User: The target is a bacterial antibiotic biosynthesis monooxygenase: MSVFMISYQVADEGVAEVVEAIEKAFAAVDAQRPDGIRYAYLRRAGGTEFVALLELADGVENPLPGLAEARRLQATVARWAVGPAPAPQPFDVLGDYRMRG

The starting antibody Fv, numbered sequentially along each chain, is: VH: EVQLVQSGAEVKKPGESLKISCKGSGYSFDDLFIGWVRQMPGKGLEWMGIIDLEDSHTRYSPSFQGQVTISADKSITTAYLQWSSLKASDTAMYYCARRVETVKTIETYWGQGTLVTVSS VL: DIVMTQTPLSSPVTLGQPASISCRSSQSSYYLFMKNGASWLQQRPGQPPRLLIYKASKRSSGVPDRFSGSGAGTDFTLKISRVEAEDVGVYYCMQFSPTSMTFGGGTKVEIK

Backbone model:
């Protein structure tokens, strides 16, 4: 079971819009409480780089395409991303401990 | 049933303006993205652009940037394709398409097409 | 831009025989952490395009099971196990996202 990571750099003028889209997407995820998903979105402090992490339990379909706010986040990032969109990269979890709870 | 209904066929002269429409309807209409596609006589499908009906943000294919205007009216779930000055080479069939995605399915629905003929 | 290349351009087929159409994209694309699977469209003469296959291999509602799709990443295939007269038309592979659409050049299937 792997964590997938995507990273983006966003043009300065788009950062506020991307942050708002992230907040709306996570409000929708928190409301829907989809099973079998771990999801995080990070921004470099004071910067324009963003990292998203996703882990799905075995056999779980990715629920994000079913959330309008997640689709809107993807479109907003595409609007403001600098450079080519990176492919999701798999990572092995070597350890974790109470990351935010 | 989800449907995209386009405005009727048009016969125009070079230099005239034109705005054609694509209206979404149906029992389960929640997709906010509409794409426009050109098909020249005897040719394949060409993407022209896509619009987000929520905020009217548009993205154009490089071949069509500056050649047409795509717009929308969210209140009636309608997208538009507009020329300020038609050319004979704009003679084609124009389709709209929308993507509907749920957790379990991805569907693409197509309008019936609008034939635009530009000739003297 | 991602380019989708279809082969063959024309597929004349005897009734009841199989047809196979290939589509290759110039690179993998992704949507919400998932690889985009190609969709396949059928355009019968004089008609708008119709969705046959989505997510590379899933049949749209009302599509006969003689149509099947396969592939992942950049290589996709549409097969018609036994071509019928109503299958005459042009077939397109496609990827459609909220930000772009990409089509293959089309494959004309006709009865010889």
């Amino acid at each position: 079971m792997s964590v997938f990571m995507i990273s983006y750099q966003v043009a300065d003028e788009g950062v506020a819009e991307v942050v708002e889209a992230i907040e709306k997407a996570f409000a929708a995820v928190d409301a829907q409480r989809p099973d079998g998903i771990r999801y995080a979105y990070l921004r470099r402090a004071g910067g324009t780089e963003f990292v998203a992490l996703l882990e799905l339990a075995d056999g779980v379909e990715n629920p994000l395409p079913g959330l309008a706010e997640a689709r809107r986040l993807q479109a907003t990032v595409a609007r403001w991303a600098v450079g080519p969109a990176p492919a999701p990269q798999p990572f092995d979890v070597l350890g974790d401990y109470r990351m935010r709870g | 049933e989800v449907q995209l209904v386009q405005s009727g066929a048009e016969v125009k002269k070079p230099g005239e303006s034109l705005k054609i429409s694509c209206k979404g309807s149906g029992y389960s209409f929640d997709d906010l993205f509409i794409g426009w596609v050109r098909q020249m006589p005897g040719k394949g499908l060409e993407w022209m652009g896509i619009i987000d009906l929520e905020d009217s943000h548009t993205r154009y294919s490089p071949s069509f940037q500056g050649q047409v205007t795509i717009s929308a009216d969210k209140s009636i779930t309608t997208a538009y394709l507009q020329w300020s000055s038609l050319k004979a080479s704009d003679t084609a069939m124009y389709y709209c398409a929308r993507r509907v995605e749920t957790v379990k399915t991805i569907e693409t629905y197509w309008g019936q097409g609008t034939l635009v003929t530009v000739s003297s | 831009d991602i380019v989708m290349t279809q082969t063959p351009l024309s597929s004349p087929v005897t009734l009841g025989q199989p047809a196979s159409i290939s589509c290759r994209s110039s690179q993998s694309s992704y949507y919400l952490f998932m690889k985009n699977g190609a969709s396949w469209l059928q355009q019968r003469p004089g008609q708008p395009p119709r969705l046959l296959i989505y997510k590379a291999s899933k049949r749209s509602s009302g599509v006969p099971d003689r149509f099947s799709g396969s592939g992942a990443g950049t290589d996709f295939t549409l097969k018609i196990s036994r071509v019928e007269a109503e299958d005459v038309g042009v077939y397109y592979c496609m990827q459609f996202s909220p930000t772009s659409m990409t089509f293959g050049g089309g494959t004309k299937v006709e009865i010889k």

Reply: All structures and binding effects here are a model's predictions, not measurements.

User: Is binding worse or better with phenylalanine in place of heavy-chain His57, tyrosine in place of heavy-chain Val103 and isoleucine in place of light-chain Phe33? His57 hydrogen-bonds to target Arg79, Val103 grazes target Pro63, and Phe33 lies against target Phe4, Ile6 and Tyr39.

Reply: Worse, by prediction. No reliable pose emerges, so the cause is unclear.

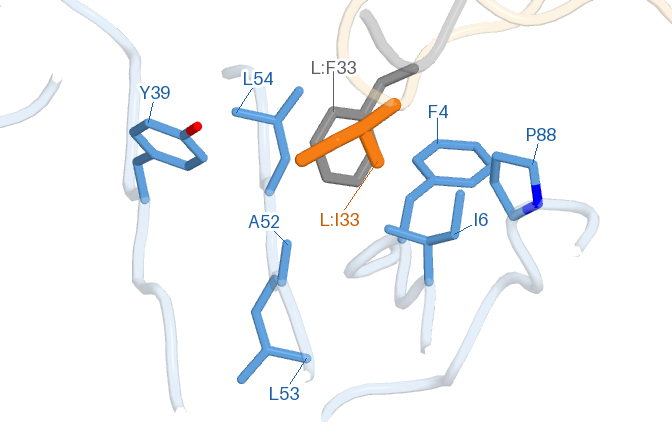
Isoleucine replacing light-chain Phe33 near target Phe4, Ile6 and Tyr39, with the old side chain gray, the new orange and target residues blue. Here and below, any dashes link polar atoms that lie close in one sampled model; only those that persist from model to model count as bonds in the text.

User: What would you expect from tyrosine in place of heavy-chain Asp52, with valine and threonine in place of light-chain Tyr30 and Tyr31? Asp52 salt-bridges target Arg72; the tyrosines touch target Ala87, Pro88, Arg71 and Gln74.

Reply: Expect much weaker binding, with no settled pose. Losing the salt bridge may contribute.

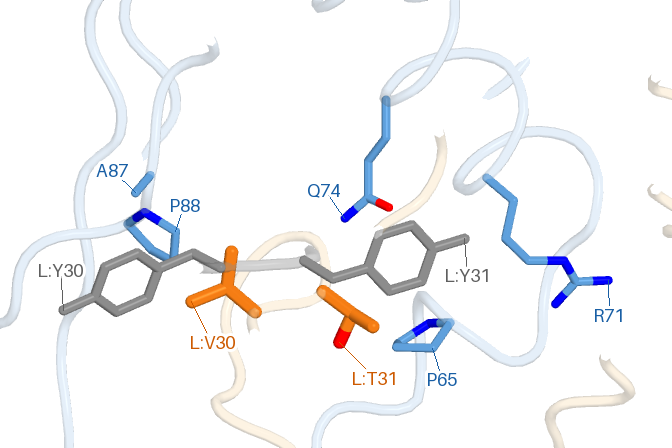
Valine and threonine replacing light-chain Tyr30 and Tyr31, near target Gln74 and Pro88.

User: Rate asparagine in place of heavy-chain Glu101, which touches target Pro65, with arginine in place of light-chain Phe33, beside target Phe4.

Reply: Strongly negative for predicted affinity. The docking is uncertain, but a charge may suit that hydrophobic patch poorly.

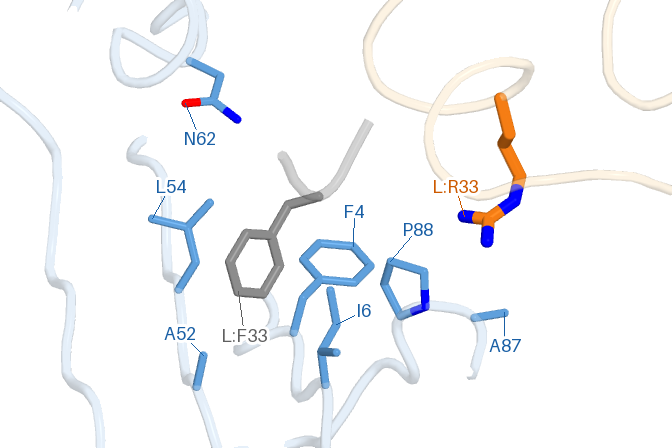
Arginine replacing light-chain Phe33, overlaid on the parent's pose near target Phe4 and Ile6.

User: Do asparagine, isoleucine and proline in place of light-chain Phe33, Met34 and Lys35 hurt binding? Phe33 covers that patch, Met34 touches target Asn62, and Lys35 has no lasting contact.

Reply: No, predicted binding is essentially unchanged, so the parent stays. Asn33 hydrogen-bonds to target Phe4's backbone, while Ile34 and Pro35 both lean on that residue, perhaps compensating for the lost ring.

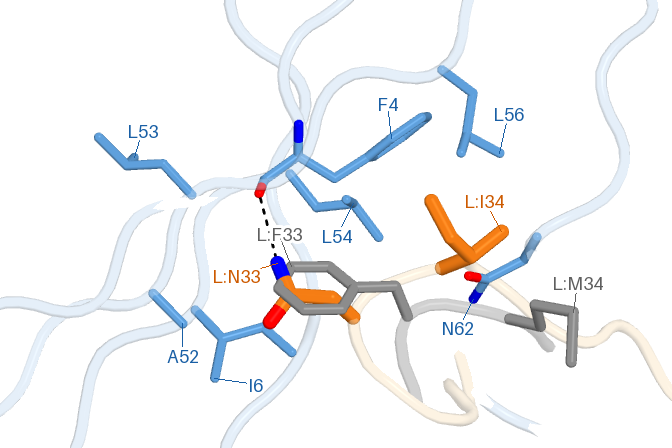
Asparagine and isoleucine replacing light-chain Phe33 and Met34, near target Phe4 and Leu54.

User: I'm considering arginine, isoleucine and methionine in place of light-chain Tyr31, Leu32 and Phe33, which touch target Arg71, Pro65 and Phe4 respectively. Is this variant better or worse than the parent?

Reply: Worse; predicted binding drops sharply. Without a dependable pose, contacts cannot explain why.

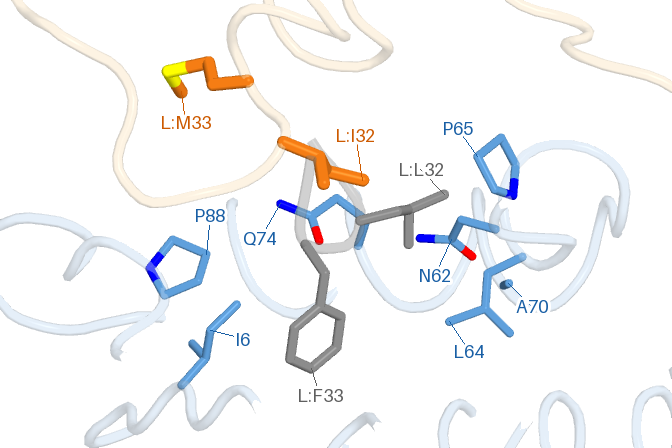
Isoleucine and methionine replacing light-chain Leu32 and Phe33, overlaid on the parent's pose near target Ile6 and Leu64.

User: Is binding worse or better with asparagine and tyrosine in place of heavy-chain Asp55 and His57, plus tryptophan in place of light-chain Leu32? The first two engage target Arg79, with Asp55 also near target Glu17. Leu32 sits among target Leu64, Pro65, Ala70, Arg71 and Gln74.

Reply: Better, as modelled, making this the parent. Trp32 keeps leucine's contacts, Tyr57 rests on target Arg79, and light-chain Lys55 and Lys58 gain salt bridges to target Glu61. Asn55 gives up a salt bridge but removes the like-charge pairing with target Glu17. That relief, or fuller packing by tryptophan, may help.

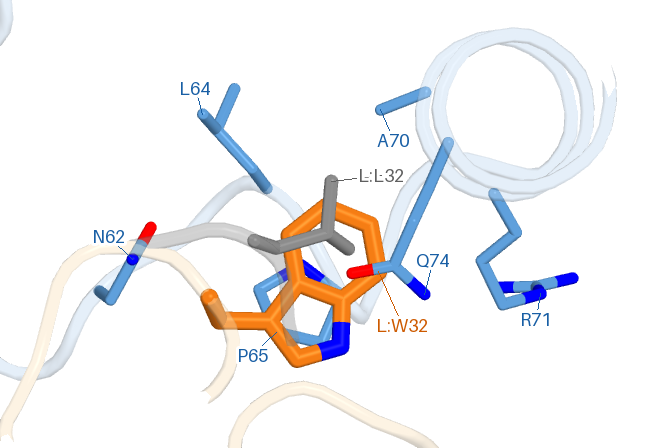
Tryptophan replacing light-chain Leu32, near target Leu64, Pro65 and Arg71.

User: What would you expect from serine in place of heavy-chain Asp31 and leucines in place of heavy-chain Glu101 and Val103? Asp31 salt-bridges target Arg71, Glu101 brushes it, and Val103 meets target Glu61 and Pro63.

Reply: Expect far weaker binding, with no clear docking. Removing two acids near target Arg71 is a plausible cause.

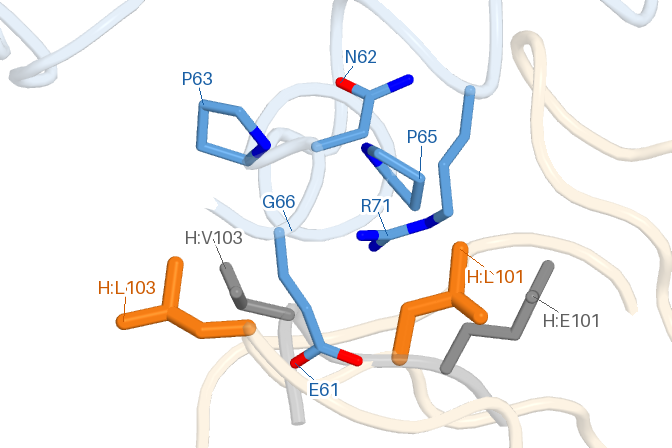
Leucines replacing heavy-chain Glu101 and Val103, near target Pro63 and Arg71.

User: Rate tyrosine and tryptophan in place of heavy-chain Asp52 and Tyr57, with histidine in place of light-chain Tyr30. The originals contact target Arg72, Arg79 and Pro88 respectively.

Reply: Strongly negative, the model suggests, and the pose is unresolved. Both variants losing the Asp52 salt bridge fare badly, though both also replace Tyr30.

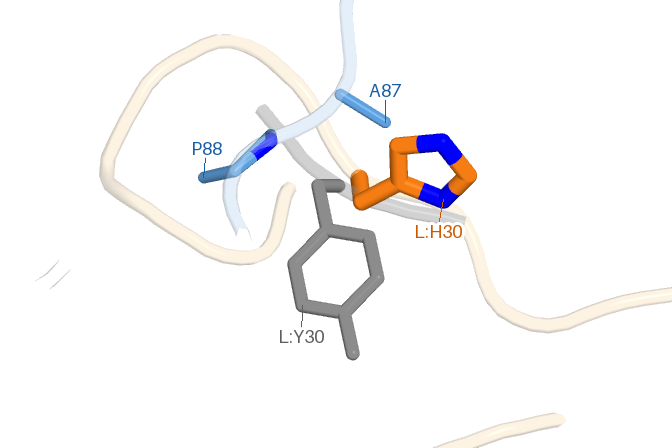
Histidine replacing light-chain Tyr30, near target Ala87 and Pro88.

User: Do leucine and tryptophan in place of heavy-chain Asp31 and Tyr57, with aspartate in place of light-chain Trp32, hurt binding? Their current target partners include Arg71, Arg79 and Leu64 respectively.

Reply: Yes, they hurt predicted binding. Trp57 still meets target Arg79, but Leu31 touches target Arg71 without a salt bridge, and Asp32 holds no stable contact. Either loss could matter.

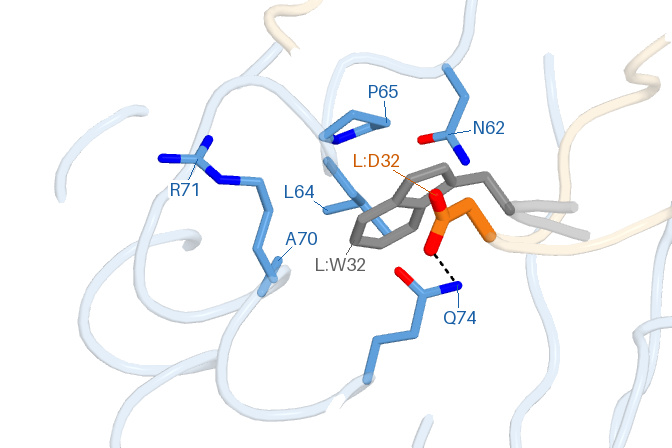
Aspartate replacing light-chain Trp32, near target Leu64, Pro65 and Ala70.

User: I might order leucine in place of heavy-chain Glu54, which skims target Arg72, with arginine in place of light-chain Lys58, which pairs with target Glu61. Better or worse than the parent?

Reply: Better; computed binding improves, and both replacements carry forward. Arg58 keeps the salt bridge, while Leu54 settles against target Arg72, possibly exploiting the nonpolar stretch of that side chain.

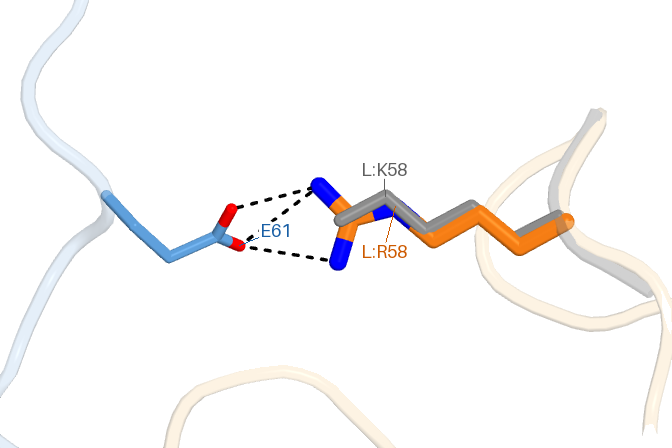
Arginine replacing light-chain Lys58, near target Glu61.

User: Is binding worse or better with isoleucine in place of heavy-chain Asp30, plus asparagine and leucine in place of light-chain Phe33 and Thr99? Asp30 touches target Ala68, Phe33 covers the target's Phe4 patch, and Thr99 hardly reaches target Ala78.

Reply: Better, by prediction, so this becomes the parent. Ile30 adds target Glu69 and a backbone hydrogen bond with target Arg72. Asn33 keeps target Phe4 and hydrogen-bonds to target Asn62, while Leu99 rests on target Ala78. Together these may outweigh the lost aromatic packing.

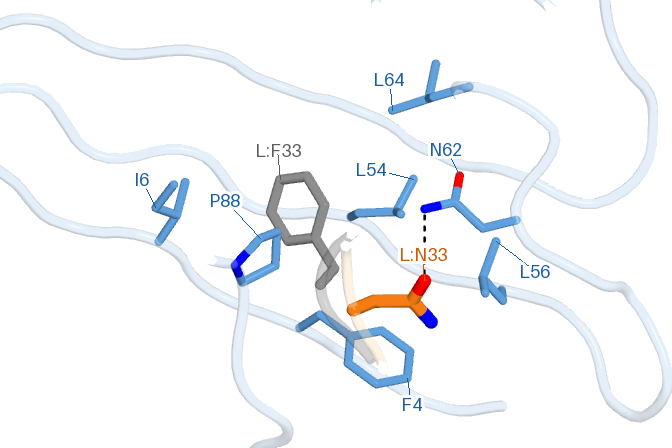
Asparagine replacing light-chain Phe33, near target Phe4 and Asn62.

User: What would you expect from isoleucine in place of heavy-chain Glu101, with glutamate and tyrosine in place of light-chain Tyr30 and Trp32? Glu101 has a backbone hydrogen bond with target Arg71, Tyr30 touches target Gln89 and Pro90, and Trp32 adjoins target Leu64.

Reply: Expect much weaker binding. No convincing pose forms; reduced aromatic packing is one possible reason.

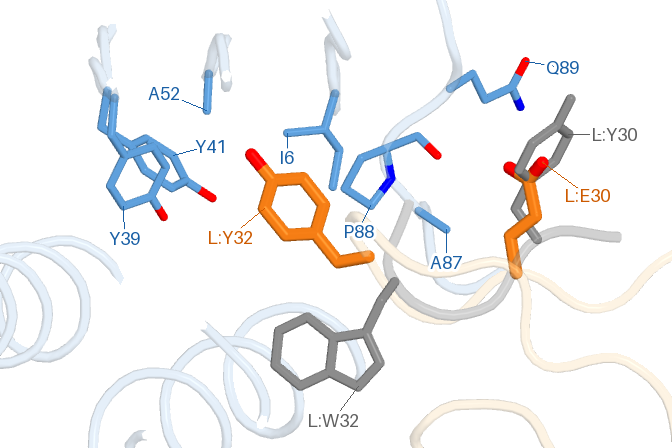
Glutamate and tyrosine replacing light-chain Tyr30 and Trp32, overlaid on the parent's pose with target Ile6, Pro88 and Gln89.

User: Rate glutamine and glutamate in place of heavy-chain Arg59 and Val103, with serine in place of light-chain Tyr31. Arg59 hydrogen-bonds to the backbone of target Ala78 and Arg79, Val103 meets target Glu61, and Tyr31 grazes target Gln74.

Reply: Strongly negative for modelled affinity. Gln59 loses those bonds, Glu103 and Ser31 make only glancing contact, and light-chain Trp32 shifts off target Pro65 and Ala70. Target Glu61 may also repel the new acid.

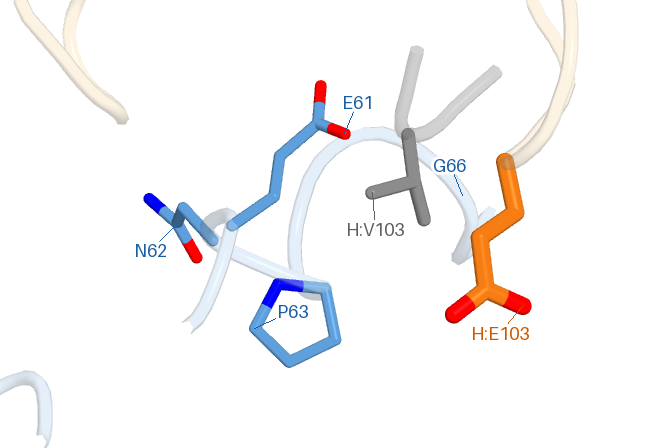
Glutamate replacing heavy-chain Val103, near target Glu61 and Pro63.

User: Do leucine, glutamine and phenylalanine in place of light-chain Trp32, Asn33 and Leu99 hurt binding? The originals touch target Leu64, Asn62 and Ala78 respectively.

Reply: Yes, predicted binding suffers greatly. Phe99 reaches target Ala75 and Ala78, but Leu32 disengages and Gln33 loses the hydrogen bond. Leucine made contact there in the starting design, so the combination may be responsible.

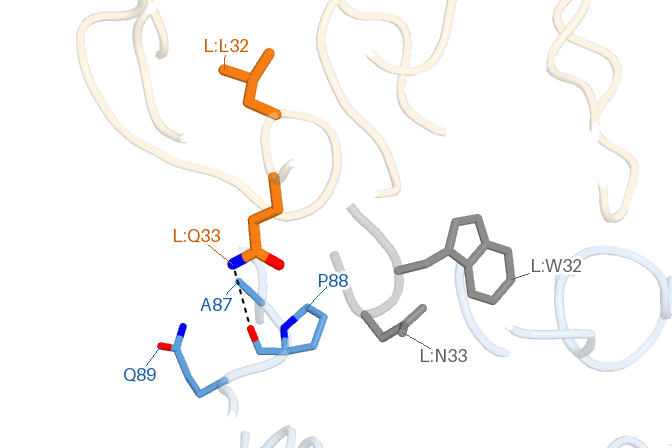
Leucine and glutamine replacing light-chain Trp32 and Asn33 near target Pro88, with the parent overlaid on the new pose.

User: I'm weighing alanine in place of heavy-chain Leu54, against target Arg72, and asparagine in place of light-chain Pro98, against target Gln74, Ala78 and Ala85. Better or worse than the parent?

Reply: Worse; expected binding falls steeply. Ala54 scarcely reaches target Arg72 and Asn98 keeps only target Ala78, so lost packing probably contributes.

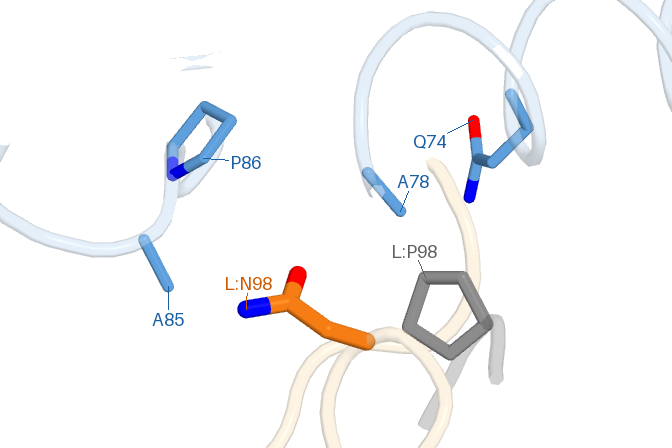
Asparagine replacing light-chain Pro98, near target Gln74, Ala78 and Ala85.

User: Which design is best overall?

Reply: The one carrying heavy-chain Ile30, Leu54, Asn55 and Tyr57 with light-chain Trp32, Asn33, Arg58 and Leu99, predicted to bind far better than the start: VH: EVQLVQSGAEVKKPGESLKISCKGSGYSFIDLFIGWVRQMPGKGLEWMGIIDLLNSYTRYSPSFQGQVTISADKSITTAYLQWSSLKASDTAMYYCARRVETVKTIETYWGQGTLVTVSS VL: DIVMTQTPLSSPVTLGQPASISCRSSQSSYYWNMKNGASWLQQRPGQPPRLLIYKASRRSSGVPDRFSGSGAGTDFTLKISRVEAEDVGVYYCMQFSPLSMTFGGGTKVEIK

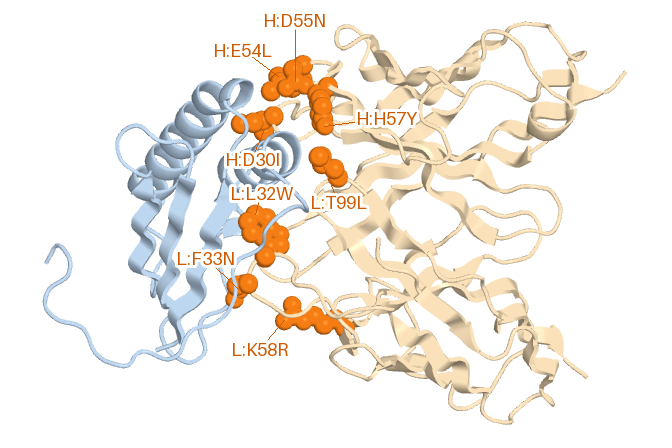
The final complex, with the target pale blue, the binder pale orange and changed side chains as orange spheres.

User: What does this target want from a binder?

Reply: The predictions favor complementary charges: acids at heavy-chain 31 and 52 facing target Arg71 and Arg72, and bases at light-chain 55 and 58 facing target Glu61. Heavy-chain Arg59 holds the target's backbone.

They also favor tryptophan at light-chain 32, against target Leu64, Pro65 and Ala70, tyrosines at light-chain 30 and heavy-chain 57, and nonpolar packing at heavy-chain 30, 54 and 103 and light-chain 98 and 99. Light-chain 33 accommodates phenylalanine or a hydrogen-bonding asparagine.

They discourage removing those salt bridges or heavy-chain Glu101, shrinking light-chain Trp32, and placing an acid beside target Glu61. Every variant combines replacements, so each single-position preference remains an inference.